Our target is a NIN-like protein from Artemisia annua, or possibly one domain of it. The site is mostly loops, with exposed aromatic side chains and a helix alongside.

Target sequence: MQAKIENIMNHFVFEGIPASLQYWKNTSVGYYEWSLSVAGQPSISYNDNEGLKLYRKTCLSYGEVRNGDVLPDGQPDCFAGLAAETRVKHERTNSDPTQFLGQLVVPVFRYQGGQKVLDGVIELVTFYPKRSYASEFNQIKGLLQAENLHS

We start from this nanobody: EVQLLESGGGLVQPGGSLRLSCAASGFTVGDYAMSWVRQAPGKGPEWVSGIEANSGSTYYADSVQGRFTISRDNSKNTLYLQMNSLRAEDTAVYYCARIGFGTSSRGNLGGRIDSRGQGTLVTVSS

Computed backbone of the complex, before any changes:
């Protein structure tokens, strides 16, 4: 599985703004349960910068994020958790003039015994917000299908 | 005190050009990531272009790629936006913004605007 995710990341074509891909691995076994961590999982960056490095460091500092967890400062926000919870992709472009990062989170499924099993979440983070992540989502879907994974 | 003063806006016909300036004081413009953000009437803010601290690498929104050029002159402590081939959809108030790196309540999202000017209006009208 990790080799498949690495292969997806290595074939993803970045669109010329600073960005990173990282993988949140699900370690829970229930259909409605999830526990996500980026620790030990593949990541790559394009034109890496201080803001992208800080975001990665923050994600690592969370350890495992589980459904129902509230972050230590009362913040609800592991955006990858939204993809895990809803089992569909989400994107967030920053309309707040004080926040620049944009995000796309894509749930990754494998079939086991005829059921879609959540393996994890691919997160694309862009240092500047984009109007749409449709192109990036379509790339990720195609790369997942090539590895016999689904979103 | 950090201050940013935009100028160079005005009325221009479609296909025309304008150069916006952003005079900075209280900091050295080359030491910070800087951006241009615009807000059209009745719409939310839209990121237009950015330039990295130190290296000076430049980036553009898809809607302006190939038409706009961000640059800086550290000797004048000034950021610029050269806007060519202007379209009606470019009509907006343009803001110069300094980018800081800090934590937010949403899990330490990276760069954020920590200072901006009051803006300069660009109107593209046939």
């Amino acid at each position: 599985m990790q080799a498949k995710i690495e292969n997806i990341m290595n074939h993803f074509v970045f669109e010329g703004i600073p960005a990173s891909l990282q993988y949140w691995k699900n370690t829970s076994v229930g259909y409605y349960e999830w526990s996500l961590s980026v620790a030990g999982q593949p990541s790559i960056s394009y034109n890496d910068n201080e803001g992208l490095k800080l975001y990665r460091k923050t994600c690592l500092s969370y350890g495992e994020v589980r459904n129902g967890d509230v972050l230590p400062d009362g913040q609800p926000d592991c955006f990858a958790g939204l993809a895990a919870e809803t089992r569909v992709k989400h994107e967030r472009t920053n309309s707040d003039p004080t926040q620049f990062l944009g995000q796309l989170v894509v749930p990754v499924f494998r079939y086991q015994g005829g059921q879609k099993v959540l393996d994890g979440v691919i997160e694309l983070v862009t240092f500047y917000p984009k109007r749409s992540y449709a192109s990036e989502f379509n790339q990720i879907k195609g790369l997942l299908q090539a590895e016999n994974l689904h979103s | 005190e950090v201050q940013l003063l935009e100028s160079g806006g005005g009325l221009v016909q479609p296909g025309g050009s304008l150069r916006l300036s952003c005079a900075a004081s209280g900091f050295t413009v080359g030491d910070y990531a800087m951006s241009w953000v615009r807000q059209a009437p009745g719409k939310g803010p839209e990121w237009v272009s950015g330039i990295e601290a130190n290296s000076g690498s430049t980036y553009y929104a898809d809607s302006v790629q190939g038409r706009f050029t961000i640059s800086r002159d550290n000797s004048k402590n000034t950021l610029y936006l050269q806007m060519n081939s202007l379209r009606a959809e470019d009509t907006a108030v343009y803001y110069c913004a300094r980018i800081g790196f800090g934590t937010s309540s949403r899990g330490n999202l990276g760069g954020r605007i920590d200072s901006r000017g009051q803006g300069t209006l660009v109107t593209v009208s046939s």

All structures and binding outcomes here are computed predictions, not laboratory measurements. Numbering runs sequentially along each chain, without an antibody scheme.

Let's get our bearings at the target's Phe100. The binder surrounds it with Ser35 from CDR1, Val37 and Trp47 from the framework, and Ile99 and Ile113 from CDR3. Other CDR3 residues reach the target's helix, while Tyr59 in CDR2 lies against target Gly16, Ile17, Pro18 and Tyr128.

Each candidate makes one or two swaps in the best binder so far, which we call the working design, and is judged against it.

## Candidate 1: Glu52Asn/Asn108Leu

In CDR2, Glu52 grazes target Pro18 and Asn49; in CDR3, Asn108 rests on target Thr58 and hydrogen-bonds to it. Swapping both is predicted to be harmful. The binder has no reliable placement. Leucine's side chain cannot supply that hydrogen bond, which may matter, but either swap could be responsible.

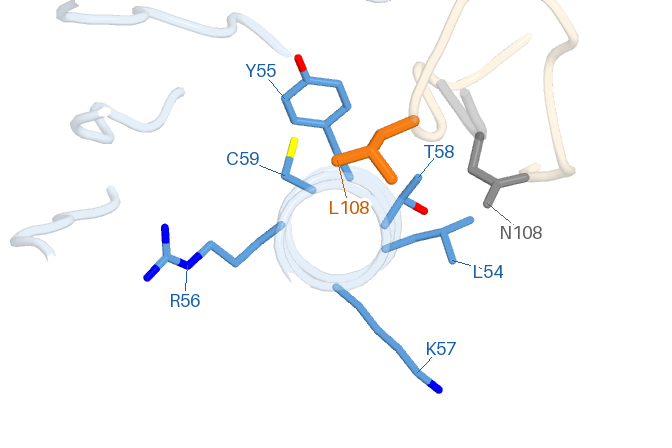
Asn108Leu, overlaid on the earlier pose, with the old side chain gray, the new one orange, and target residues Leu54 through Cys59 blue. The close-ups each come from a single predicted structure, whose polar contacts are dashed; the text counts only contacts that most of the models share.

## Candidate 2: Gly111Asn/Ile113Trp

These CDR3 residues hydrogen-bond to the target backbone to backbone, Gly111 with Phe100 and Ile113 with Thr98. The isoleucine also lies against target Pro97, Thr98 and Phe100. The pair is predicted to be harmful, and no clear binding mode emerges. Tryptophan may be too bulky here, though we cannot separate the swaps.

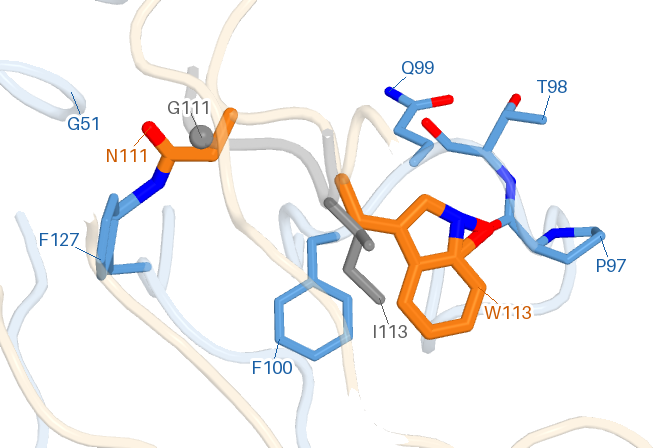
Gly111Asn/Ile113Trp beside target Pro97, Thr98, Phe100 and Phe127.

## Candidate 3: Ala33Val

Now to CDR1, where Ala33 makes no lasting contact with the target. Valine is predicted to be very helpful, and it enters the working design. It lightly touches target Phe127 and Tyr128. Meanwhile, binder Glu52 gains a hydrogen bond to that tyrosine, and binder Leu109 meets target Thr58. The extra methyl groups probably fill a gap beside the rings and help the interface settle.

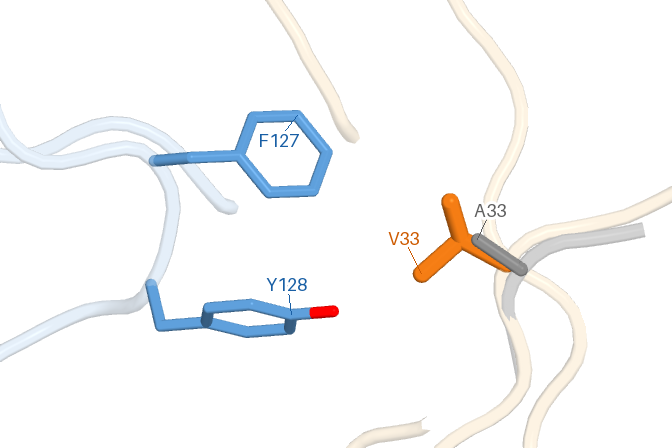
Ala33Val beside target Phe127 and Tyr128.

## Candidate 4: Asn108Phe

In this working design, CDR3's Asn108 leans on target Gln99. Putting phenylalanine there is predicted to be very harmful. With the complex uncertain, we can only suspect that a large, nonpolar ring is a poor substitute for a small amide beside glutamine.

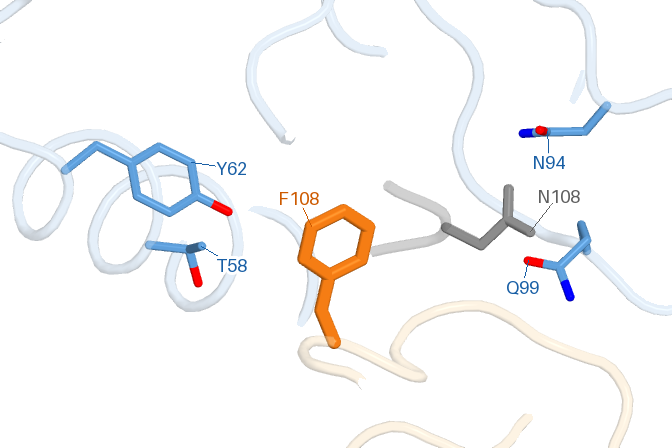
Asn108Phe, overlaid on the earlier pose, with target Thr58, Tyr62, Asn94 and Gln99.

## Candidate 5: Phe101Ile/Arg106Tyr

Within CDR3, Phe101 covers target Glu50, Gly51 and Phe127, while Arg106 lies against target Gln75 and makes a backbone hydrogen bond there. Together these swaps are predicted to be harmful. Isoleucine keeps the ring's partners, but tyrosine has no stable contact. Losing the hold on Gln75 is a plausible cause, although the smaller isoleucine could contribute.

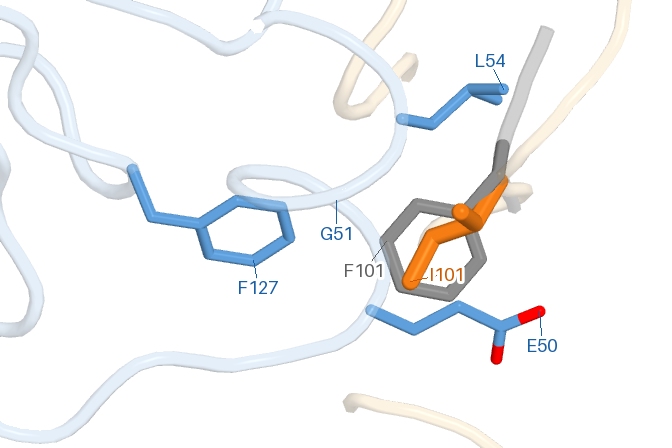
Phe101Ile with target Glu50, Gly51, Leu54 and Phe127.

## Candidate 6: Asn108Leu/Arg112Met

Still in CDR3, Asn108 sits against target Gln99, and Arg112 skims target Thr98, Gln99 and Phe100. This combination is predicted to be very harmful, leaving no dependable structure. Both swaps trade polar groups for hydrocarbon-rich ones, which may suit this partly polar loop poorly.

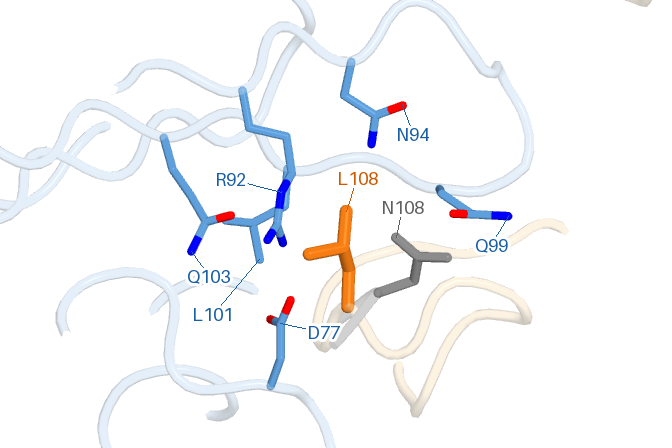
Asn108Leu among target Asp77, Arg92, Asn94, Gln99 and Leu101.

## Candidate 7: Ile99Leu/Ser105Thr

CDR3's Ile99 presses on target Phe100, and its Ser105 touches and hydrogen-bonds to target Asp73. Exchanging each for a close relative is predicted to be very harmful. Leucine keeps Phe100 and adds target Phe127, but threonine loses its grip. Binder Glu52 also loses a hydrogen bond to target Asn49, and binder Arg38 approaches the like-charged target Arg131. Those polar costs probably outweigh the added packing.

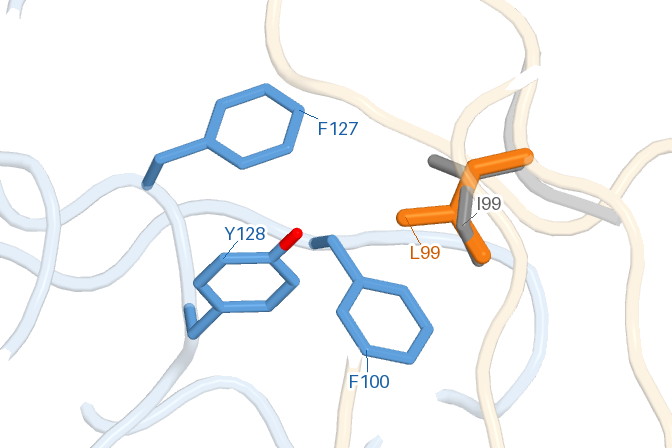
Ile99Leu with target Phe100, Phe127 and Tyr128.

## Candidate 8: Gly111Ala

Recall that Gly111 in CDR3 pairs its backbone with target Phe100. Adding a methyl group is predicted to be very harmful. The binder's position becomes uncertain, so there are no contacts to explain why. Perhaps the loop, with its present neighbours, relies on glycine's flexibility.

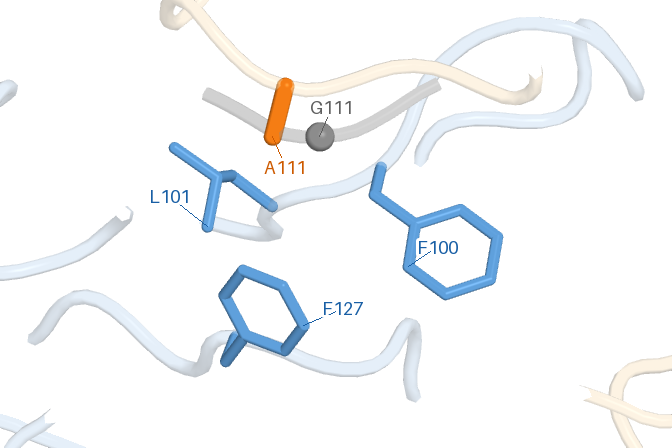
Gly111Ala beside target Phe100, Leu101 and Phe127.

## Candidate 9: Gly110Ile

Next door, Gly110 only brushes target Leu101. Isoleucine here is predicted to be very harmful. It lies against target Gln99, but binder Leu109 comes away from target Thr58. A branched residue may bend this version of CDR3 at the expense of its helix contact.

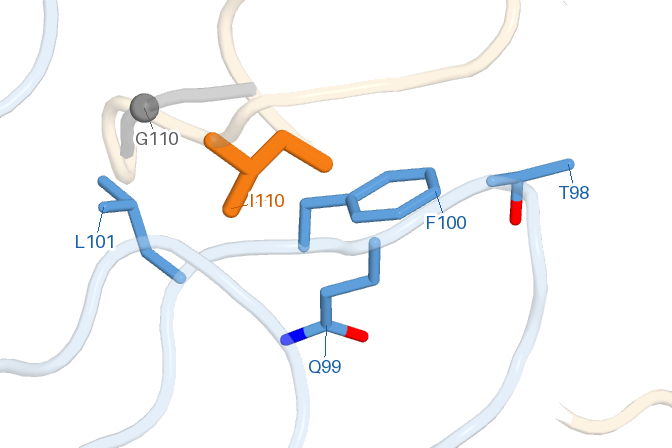
Gly110Ile along target Thr98, Gln99, Phe100 and Leu101.

## Candidate 10: Glu52Asp/Gly111Ala

CDR2's Glu52 hydrogen-bonds to target Asn49 and Tyr128, and CDR3's Gly111 to the backbone of target Phe100. The double swap is predicted to be very harmful. Aspartate retains only Tyr128, presumably being too short to reach both. Alanine keeps the backbone bond and adds target Leu101 and Phe127, yet it fares badly alone, so we cannot simply blame aspartate.

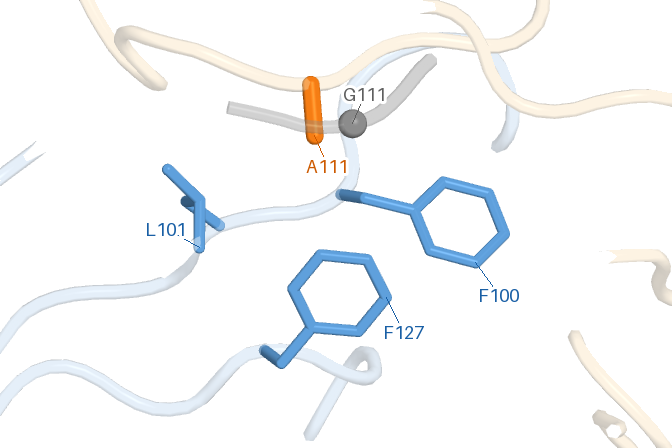
The Gly111Ala swap of this pair, with target Phe100, Leu101 and Phe127.

## Candidate 11: Gly111Tyr

What about a ring on Gly111, the backbone partner of target Phe100? It is predicted to be harmful. The backbone bond survives, and tyrosine reaches target Gly51 and Phe127. But binder Phe101 gives up both of those, along with target Glu50, and moves to target Leu54. The binder's two rings appear to compete for one patch.

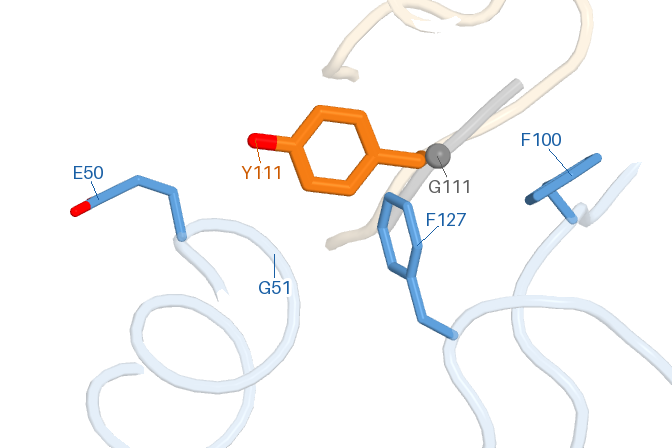
Gly111Tyr with target Glu50, Gly51, Phe100 and Phe127.

## Candidate 12: Ile99Tyr

Ile99, near the start of CDR3, is part of the cluster around target Phe100. Tyrosine is predicted to be very harmful, and no convincing complex forms. Its long, rigid side chain likely crowds the space that the target's ring needs.

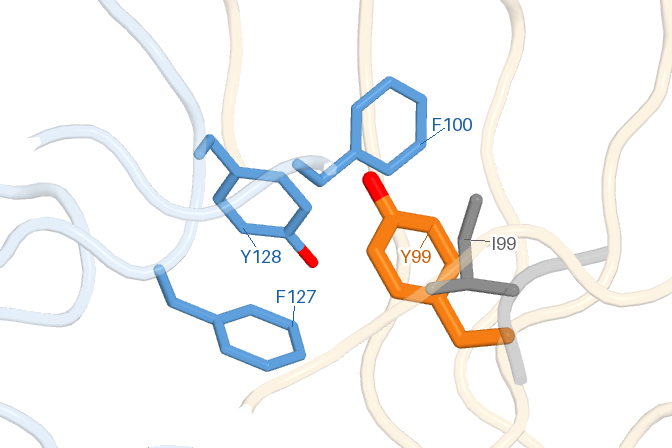
Ile99Tyr near target Phe100, Phe127 and Tyr128.

## Candidate 13: Gly50Thr

Over in CDR2, Gly50 makes glancing contact with target Tyr128. A swap to threonine is predicted to be very harmful. We get no trustworthy arrangement to inspect, but glycine may be what leaves room for that tyrosine.

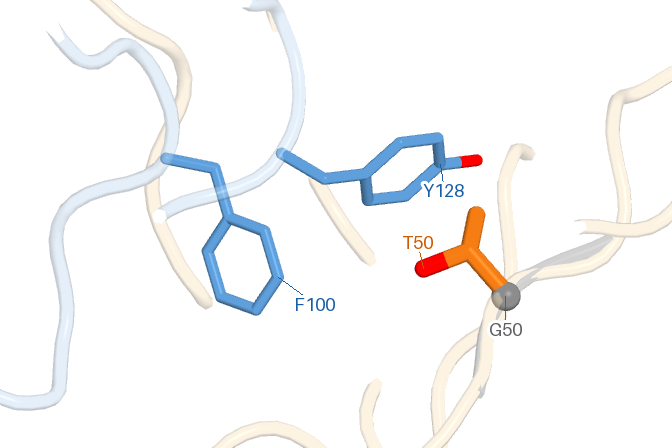
Gly50Thr, overlaid on the earlier pose, with target Phe100 and Tyr128.

## Candidate 14: Ile113Asp

CDR3's Ile113 pairs its backbone with target Thr98 and nestles against both Thr98 and Phe100. Aspartate is predicted to be very harmful, with the binding mode left unresolved. It probably costs twice, removing hydrophobic cover and placing a charge against an aromatic ring.

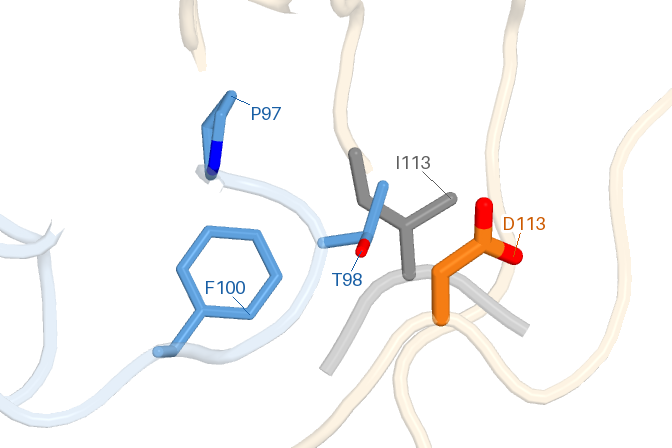
Ile113Asp beside target Pro97, Thr98 and Phe100.

## Candidate 15: Arg112Gly

Arg112 in CDR3 has only faint contact with target Thr98, Gln99 and Phe100. Removing its side chain is predicted to be very harmful, and the binder cannot be placed reliably. Such light contacts hardly explain that. Glycine may loosen the backbone between the binder's hydrogen-bonding positions 111 and 113.

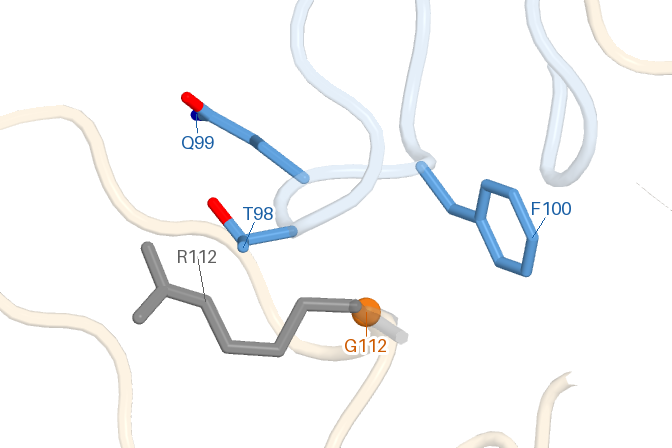
Arg112Gly along target Thr98, Gln99 and Phe100.

## Candidate 16: Leu109Pro/Gly111Val

In CDR3, Leu109 rests on the target's helix at Tyr55 and Thr58, while Gly111 holds the backbone of target Phe100. This pair is predicted to be helpful, and both swaps join the working design.

Proline keeps the helix contacts and adds target Leu54. Valine preserves the backbone bond and fits against target Gly51, Phe100, Leu101 and Phe127. Some packing is lost, between binder Pro45 and target Pro97 and between binder Ile113 and target Thr98. Proline may shape the loop so that valine can fill a hydrophobic hollow, but neither swap is tested alone.

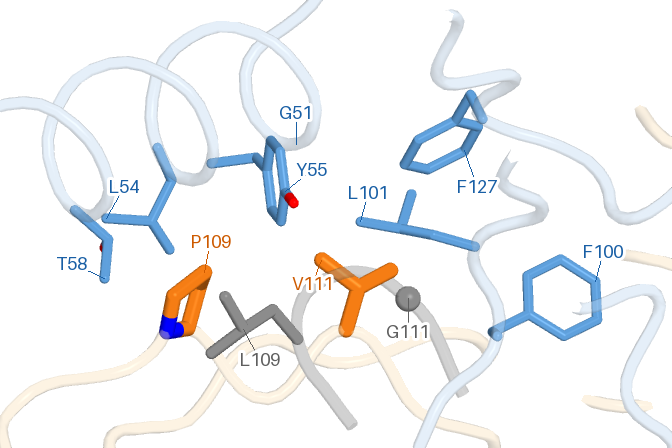
Leu109Pro/Gly111Val with target Leu54, Tyr55, Thr58, Phe100, Leu101 and Phe127.

## Candidate 17: Gly110Ile

Gly110 now sits between proline and valine in CDR3, without a consistent target contact. Isoleucine is predicted to be helpful, and we carry it forward. It only grazes target Thr98 and Gln99, too little to explain much. Notice that this same swap fares very badly in candidate 9. Its new neighbours probably favor a loop shape that accommodates a branched residue.

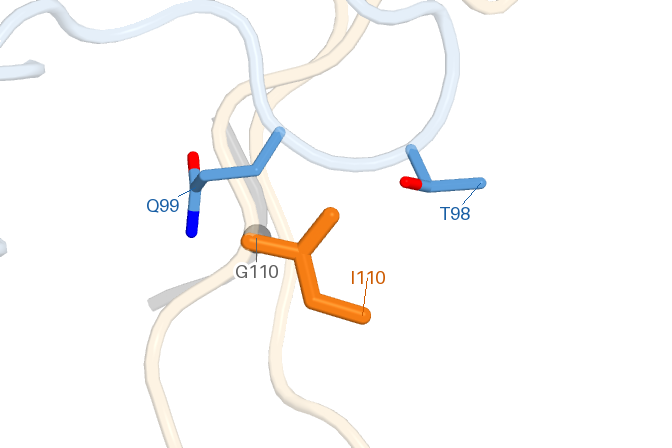
Gly110Ile beside target Thr98 and Gln99.

## Candidate 18: Gly102Phe

Gly102, also in CDR3, has no regular partner on the target. Phenylalanine is predicted to be harmful. The ring finds no partner either, but contacts shift elsewhere. Binder Val37 and Pro45 meet target Pro97, while binder Trp47 and Ile113 lose target Phe100. An altered loop may be disturbing the fit around that central ring.

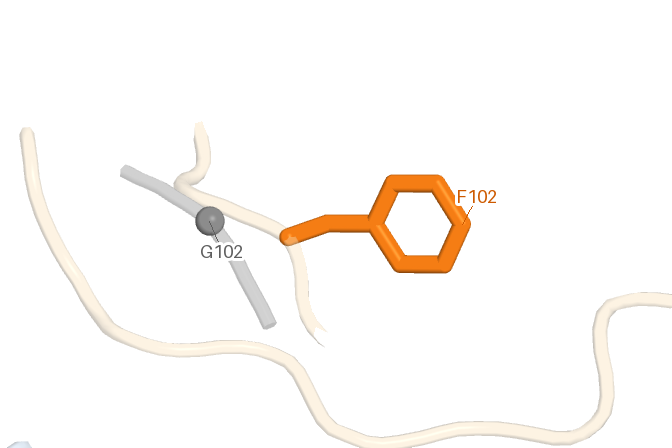
Gly102Phe, with no target residue close enough to draw.

## What this target wants

The best design overall is candidate 17, which carries Ala33Val/Leu109Pro/Gly110Ile/Gly111Val and ranks far above the start in predicted binding.

Final sequence: EVQLLESGGGLVQPGGSLRLSCAASGFTVGDYVMSWVRQAPGKGPEWVSGIEANSGSTYYADSVQGRFTISRDNSKNTLYLQMNSLRAEDTAVYYCARIGFGTSSRGNPIVRIDSRGQGTLVTVSS

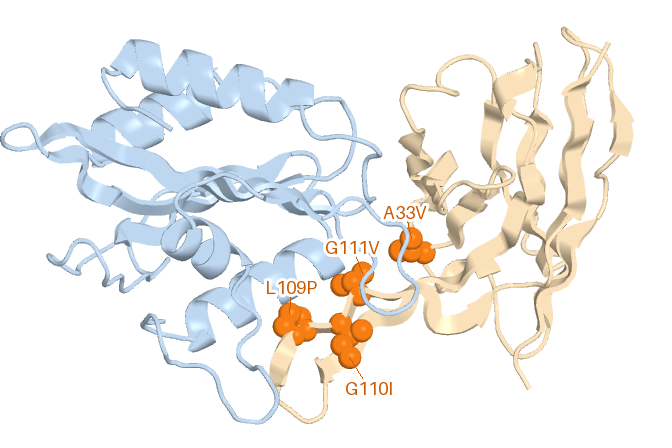
The final complex, with the target pale blue, the binder pale orange, and side chains that differ from the start as orange spheres.

So what should we take away? The predictions favor a close hydrophobic fit around target Phe100, Phe127 and Tyr128. On the binder, Trp47, Ile99, Val111 and Ile113 enclose the first ring, and a small branched valine at 33 meets the other two. Binder Tyr59 supplies an aromatic surface for target Tyr128 and the loop from Gly16 to Pro18, while binder Phe101 and Pro109 cover the helix.

They also favor keeping the backbone bond from binder position 111 to target Phe100, and a glutamate at binder 52 to hydrogen-bond with target Tyr128. Binder Arg106 rests on target Gln75, and binder Glu46 forms a salt bridge with target Arg131. Binder Asp62 remains near target Glu15, a possible repulsion that no candidate tests.

In the binder, the predictions discourage new rings at 99, 102, 108 and 111, a negative charge at 113, threonine in place of Gly50, and glycine in place of Arg112. Finally, they favor proline, isoleucine and valine at 109 to 111 as a set, so judge a swap in this loop together with its neighbours.